Fitting an antibody Fv to a bacterial DapH/DapD/GlmU-related protein

The surface this antibody covers is made of loops, where charged side chains lie among prolines, a phenylalanine and accessible backbone groups. It belongs to a bacterial DapH/DapD/GlmU-related protein, possibly a single domain of it. All structures and binding effects here are computed, not measured.

Target: MFETMNHLPSEDGRIVDKGSPIVVEDDVWIGAGAILLPGVRIGRGAIVAAGAVVTKDVPAFARVGGVPATPLN

Starting Fv: VH: EVQLQQSGPELEKPGASVKISCMASGYTSTDVDMNWVKQSNGKSLEWIGNIRPSDDVIRYNQKFKDKATLTVDKSSSTAYMQLKSLTSEDSAVYYCARAGDDPGDWYLLEYWGQGTSVTVSS VL: DIVMTQSPATLSVTPGDRVSLSCRASQSNIQYVHWYQQKSHESPRLLIKYNEPTGIPSRFSGSGSGSDFTLSINSVEPEDVGVYYCQNYLGWEATFGSGTKLEIK

Modelled complex:
Amino acid sequence: MFETMNHLPSEDGRIVDKGSPIVVEDDVWIGAGAILLPGVRIGRGAIVAAGAVVTKDVPAFARVGGVPATPLN
Amino acid sequence: EVQLQQSGPELEKPGASVKISCMASGYTSTDVDMNWVKQSNGKSLEWIGNIRPSDDVIRYNQKFKDKATLTVDKSSSTAYMQLKSLTSEDSAVYYCARAGDDPGDWYLLEYWGQGTSVTVSS
Amino acid sequence: DIVMTQSPATLSVTPGDRVSLSCRASQSNIQYVHWYQQKSHESPRLLIKYNEPTGIPSRFSGSGSGSDFTLSINSVEPEDVGVYYCQNYLGWEATFGSGTKLEIK
């Protein structure tokens, strides 16, 4: 069971487009240095690995990483 | 309980356009995406795309980005899908579908409309 | 793109049978699937989410990981006739499987 935490670093996970908000739901873990592109949504309980570049929505409970972010095994 | 009511059957000629409506009732959060699904030959299901009502952000399946246009009228809780340049390959049943109110379950299709049949004939 | 292949395409069974429906993804990093049931002349209905081990009704259960997923029915009832679809989504596009038609002999 993962520790539940909403962790969105300001400089590493910065929001870059106010007209296309980034949405981060409850219990999301976002690793240091991750970048979220405008308009993406990160679903409940998802994990975004450190250094990931998230270009598309991450569904609930999914684990993603890399550049561009893809599902992790 | 959320109910999705779609517009009635359409019979169209090749080259025409059609606009299908999907009205939500019972309760609808403005932050829950409306999804559209094509069912061909009574079996094959294809996700067309979705639209986020809060900011009109649209995601398309690449196969459909030049065929379908998704819009929403938040004041009437009604989503629309327009299909343009109809061919016989567009003959199908089209569903609207959405998740429940749980955040992050945007592609978990909990509620479905009754379907709209589109028939394209010569 | 992810392709979800279901087998068998058609499964004919006797009420009371235990059956398993297969869903295979073209990629091995699929973390879960959802299952839908569609009865004749009806819309699809969500049956199993996140391949949870218990569905509604409880005779339905999901299992699997990676690229191989299974829907199990521990005692088929006549009302279970219909087509079953798996669905994957990992932040890109929803993808449905090819479908398995369940028939009662």

Numbering is sequential along each chain. Antibody residues are marked heavy-chain or light-chain, and their partners are the target's. Each step is compared with the reference, the best design so far.

Step 1. What happens with heavy-chain Asn50 to Asp, Arg59 to Lys and Asp105 to Met, plus light-chain Leu90 to Lys? Prediction: the variant underperforms in silico and cannot be placed reliably. In the reference, heavy-chain Arg59 bonds to Asp57 and the Gly39 backbone, heavy-chain Asp105 pairs with Arg44, and light-chain Leu90 rests on Pro71. Disturbing any of these could be responsible.

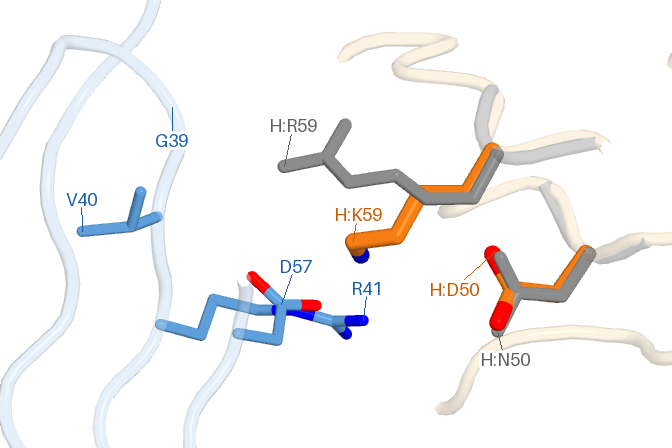
Heavy-chain Arg59 to Lys and Asn50 to Asp, overlaid on the earlier pose near target Gly39, Arg41 and Asp57, with old side chains gray, new ones orange and target residues blue. Each close-up shows one of several predicted models, with close polar atoms joined by dashes; the discussion ignores those that don't recur across predictions.

Step 2. Does heavy-chain Asp56 to Leu matter? Prediction: affinity is essentially unchanged, and the reference stays. Neither side chain makes steady contact with the target, which probably explains the indifference.

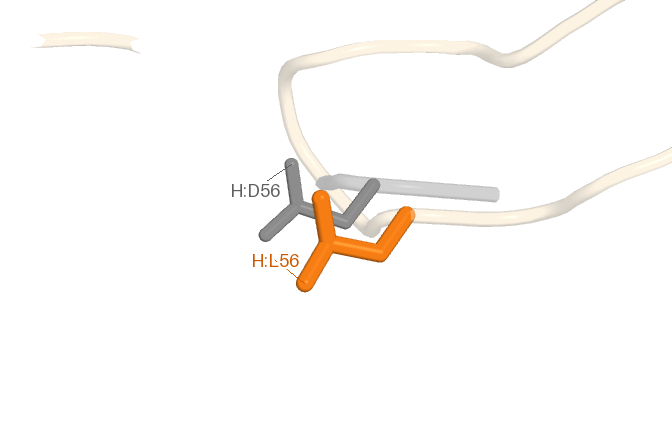
Heavy-chain Asp56 to Leu, with no target residue near enough to draw.

Step 3. How about heavy-chain Asp33 to Thr with light-chain Tyr32 to Phe, Leu90 to Ala and Trp92 to Asp? Prediction: this is a poorer predicted binder, with no dependable pose. Threonine cannot keep the salt bridge to Arg41, phenylalanine lacks a hydroxyl for the Ala60 backbone, and the smaller residues offer Pro71 and Lys56 less surface. Their separate costs are unknown.

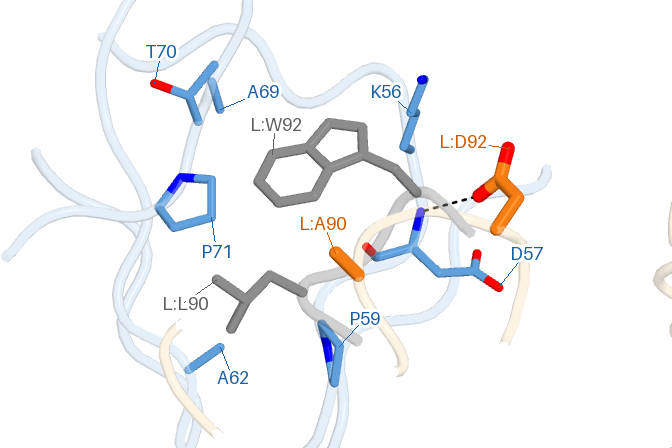
Light-chain Trp92 to Asp and Leu90 to Ala near target Lys56, Asp57 and Pro71.

Step 4. What do light-chain Tyr89 to Phe and Trp92 to Asn do? Prediction: the modelled interface improves, and both enter the reference. The phenylalanine keeps the contact with Pro59 and adds Asp57. The asparagine still lies against Lys56, while its small amide suits a new hydrogen bond to the Asp57 backbone. Either substitution may supply the gain.

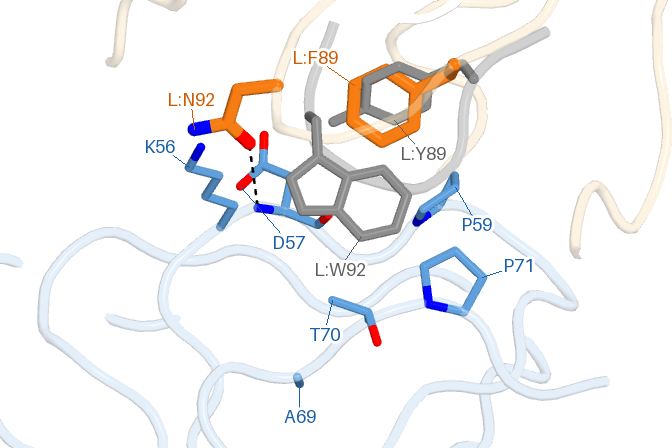
Light-chain Trp92 to Asn and Tyr89 to Phe beside target Lys56, Asp57 and Pro59.

Step 5. What follows from light-chain Gln31 to Ile? Prediction: affinity is much lower, and no convincing pose emerges. Glutamine hydrogen-bonds to the backbone of Arg63 and Leu72. A hydrocarbon side chain cannot, so those polar groups probably lose their partner.

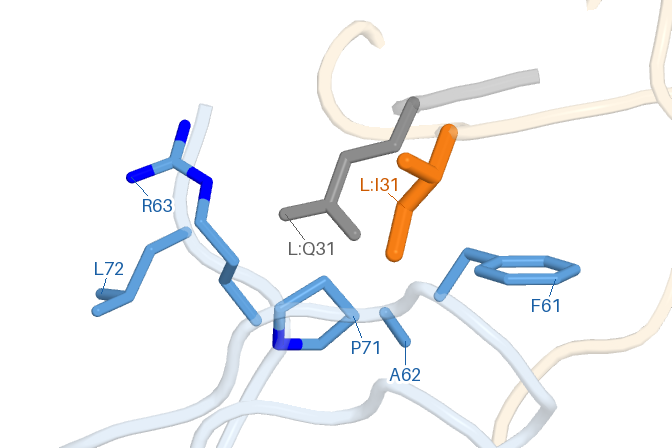
Light-chain Gln31 to Ile near target Arg63 and Leu72.

Step 6. And light-chain Gln31 to Leu? Prediction: the effect is strongly negative, again leaving the pose uncertain. Leucine is closer to glutamine in shape but equally unable to bond, suggesting that the amide is what counts.

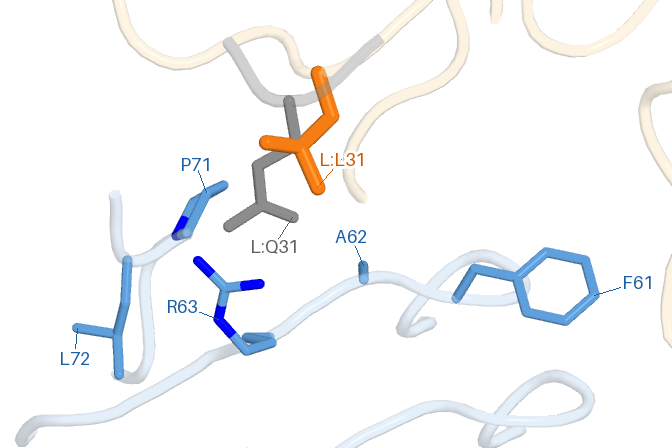
Light-chain Gln31 to Leu near target Arg63 and Leu72.

Step 7. What comes of heavy-chain Val57 to Leu, Arg59 to His and Trp106 to Thr, with light-chain Tyr32 to Met? Prediction: the modelled interface deteriorates sharply, and placement is unreliable. The tryptophan covers Arg41, Ile42, Gly43 and Asp57, a span too broad for threonine. The arginine's and tyrosine's polar bonds are also at stake, so blame cannot be assigned.

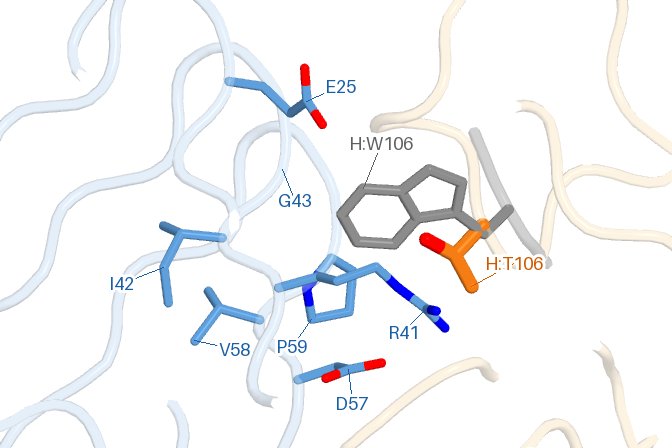
Heavy-chain Trp106 to Thr by target Arg41, Ile42, Gly43 and Asp57.

Step 8. How does heavy-chain Arg52 to Pro fare? Prediction: it outperforms in silico and is carried forward. The arginine sits close to the target's Arg41, which proline only grazes, so relief of repulsion between positive charges is a likely reason. Heavy-chain Tyr107 also gains contact with Asp57.

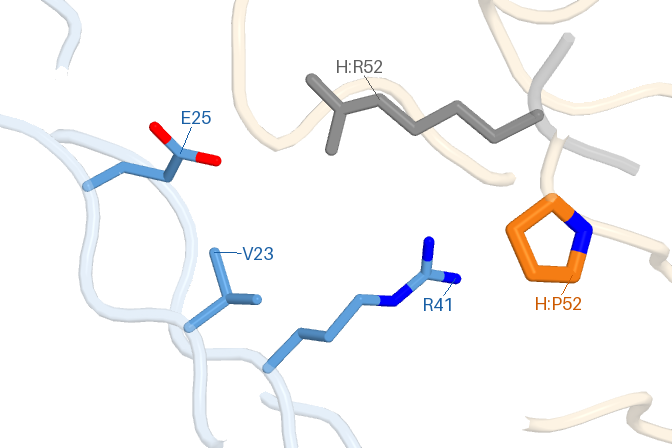
Heavy-chain Arg52 to Pro near target Val23, Glu25 and Arg41.

Step 9. What does light-chain Leu90 to Tyr bring? Prediction: a far poorer predicted binder. Tyrosine keeps the Pro71 contact and adds a hydrogen bond to the Ala69 backbone, but the pose shifts and heavy-chain contacts with Arg44 and Asp57 are lost. The larger ring may fit only at the expense of contacts elsewhere.

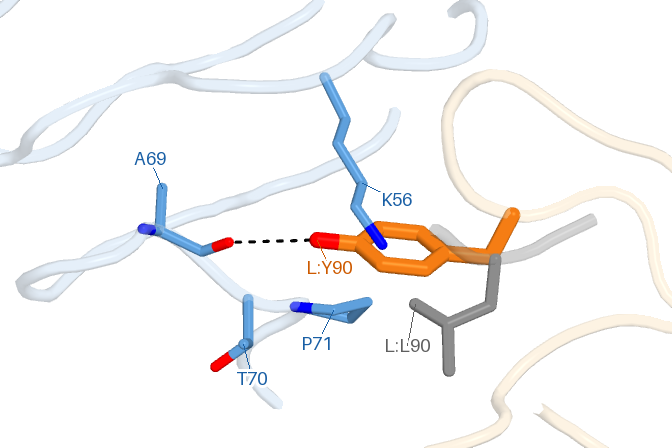
Light-chain Leu90 to Tyr beside target Ala69, Thr70 and Pro71.

Step 10. What about heavy-chain Asp55 to Ser, Asp56 to Leu, Val57 to Pro and Pro103 to Tyr? Prediction: affinity is higher, and all four join the reference. The leucine extends its position's contact from Pro21 to Val23 and Arg41, the new proline settles on Gly39, and heavy-chain Asn50 gains a hydrogen bond to Arg41. The serine barely reaches Pro21, and the tyrosine gives up firm contact with Glu25 and Arg44. Better nonpolar packing may explain the gain, though the same leucine alone made no difference in step 2, before it reached the target.

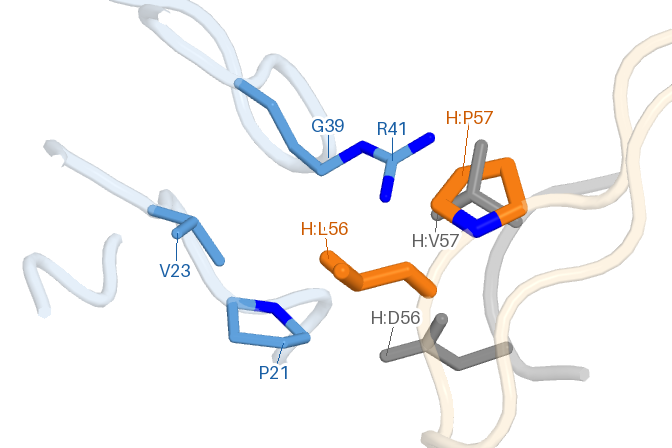
Heavy-chain Asp56 to Leu and Val57 to Pro near target Pro21, Val23, Gly39 and Arg41.

Step 11. Where do heavy-chain Asn50 to Asp and Ser55 to Leu, with light-chain Tyr32 to Phe and Asn92 to Asp, lead? Prediction: the combined effect is strongly negative. The leucine meets Pro21, but the other three lose hydrogen bonds, to Arg41 and the backbone of Ala60 and Asp57 respectively. These losses plausibly outweigh the packing. Neither aspartate forms a salt bridge, despite nearby Arg41 and Lys56.

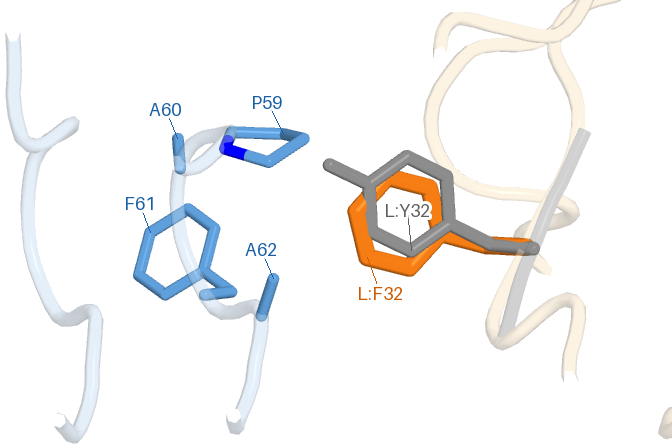
Light-chain Tyr32 to Phe near target Ala60 and Phe61.

Step 12. How does heavy-chain Leu108 to Asn work with light-chain Leu90 to Tyr? Prediction: the pair underperforms in silico. The heavy-chain position makes no steady contact either way. The tyrosine lies against Thr70 and Pro71, while contacts with Glu25, Asp57 and Arg63 disappear elsewhere, echoing the trade in step 9.

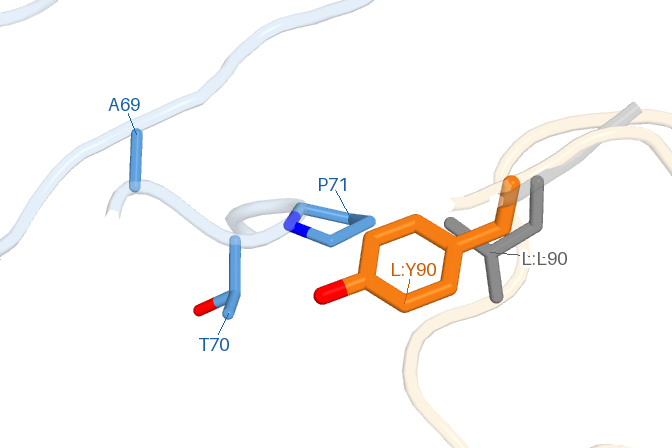
Light-chain Leu90 to Tyr by target Thr70 and Pro71.

Step 13. What results from heavy-chain Gly104 to Ala and light-chain Asn29 to His? Prediction: affinity is much lower. Histidine leaves Pro71 to bond with Asn73, and light-chain Gln31 loses its bond to the Arg63 backbone, which may be the main cost. Alanine, like glycine, only brushes the target, though it could restrict the loop's shape.

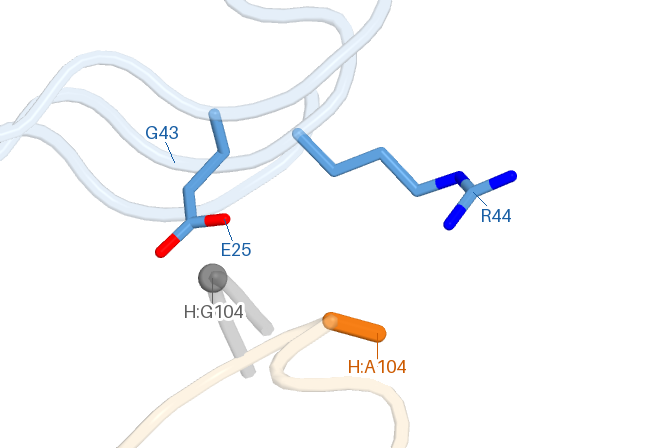
Heavy-chain Gly104 to Ala near target Glu25, Gly43 and Arg44.

Step 14. Does heavy-chain Asp105 to Asn change anything? Prediction: the modelled interface deteriorates. Asparagine sits more firmly against Ala60, so the contacts do not explain this. Lost attraction to Arg44 is possible, although the starting salt bridge is already absent from the reference.

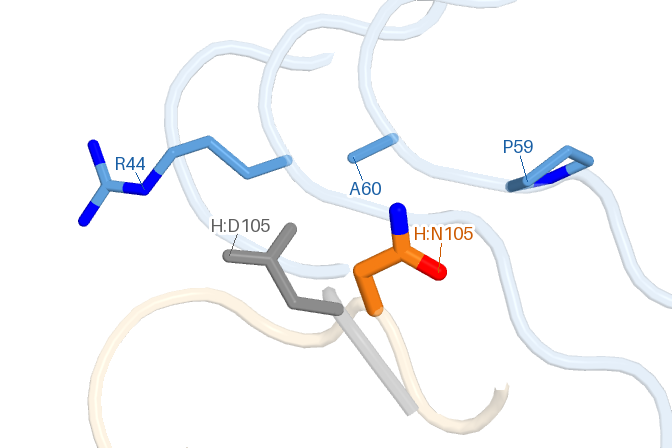
Heavy-chain Asp105 to Asn near target Arg44, Pro59 and Ala60.

Step 15. What is the effect of heavy-chain Tyr107 to Gly with light-chain Tyr50 to Leu? Prediction: the variant is a much poorer predicted binder. Glycine forfeits a hydrogen bond to Asp57, and leucine keeps Phe61 but loses Ala60. Heavy-chain Trp106 trades Glu25 for Asp57, Val58 and Pro59, and heavy-chain Asn50 releases Arg41. Removing two rings apparently rearranges the interface.

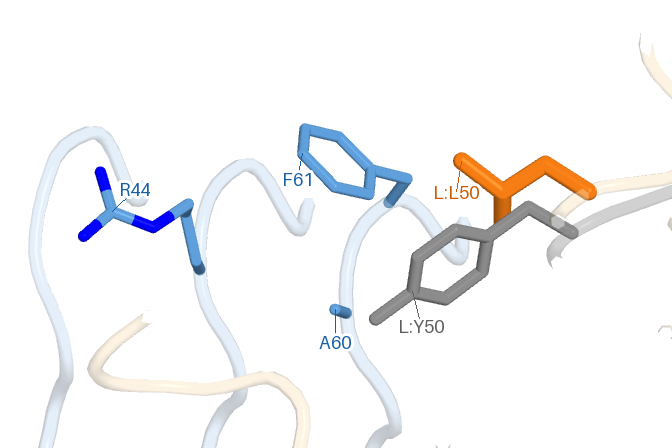
Light-chain Tyr50 to Leu near target Ala60 and Phe61.

The best design is that of step 10, which includes the substitutions from steps 4 and 8. It far outperforms the start in silico, with a moderately confident modelled interface.

Final Fv: VH: EVQLQQSGPELEKPGASVKISCMASGYTSTDVDMNWVKQSNGKSLEWIGNIPPSSLPIRYNQKFKDKATLTVDKSSSTAYMQLKSLTSEDSAVYYCARAGDDYGDWYLLEYWGQGTSVTVSS VL: DIVMTQSPATLSVTPGDRVSLSCRASQSNIQYVHWYQQKSHESPRLLIKYNEPTGIPSRFSGSGSGSDFTLSINSVEPEDVGVYYCQNFLGNEATFGSGTKLEIK

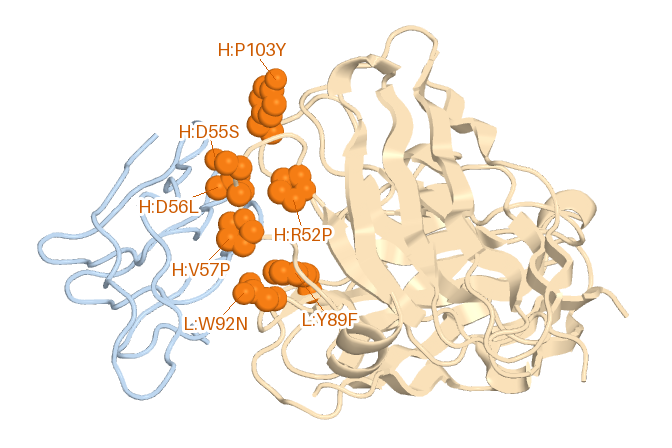
The final complex, target pale blue and antibody pale orange, with substituted side chains as orange spheres.

Around the target's Arg41, the predictions favor heavy-chain Asp33 and Asn50 as polar partners, the broad ring of Trp106, and uncharged proline at 52. Heavy-chain Leu56 and Pro57 cover the adjoining Pro21, Val23 and Gly39, while heavy-chain Arg59 and Tyr107 bond to Asp57.

On the light chain, they favor hydrogen bonds to target backbone from Gln31, Tyr32 and Asn92, aromatic rings at 32, 50 and 89 against the stretch from Pro59 to Phe61, and leucine at 90 on Pro71. Many of these preferences rest on combined substitutions. The clearest things to avoid, on these predictions, are a nonpolar side chain at light-chain 31, tyrosine at light-chain 90, arginine at heavy-chain 52 and asparagine in place of heavy-chain Asp105.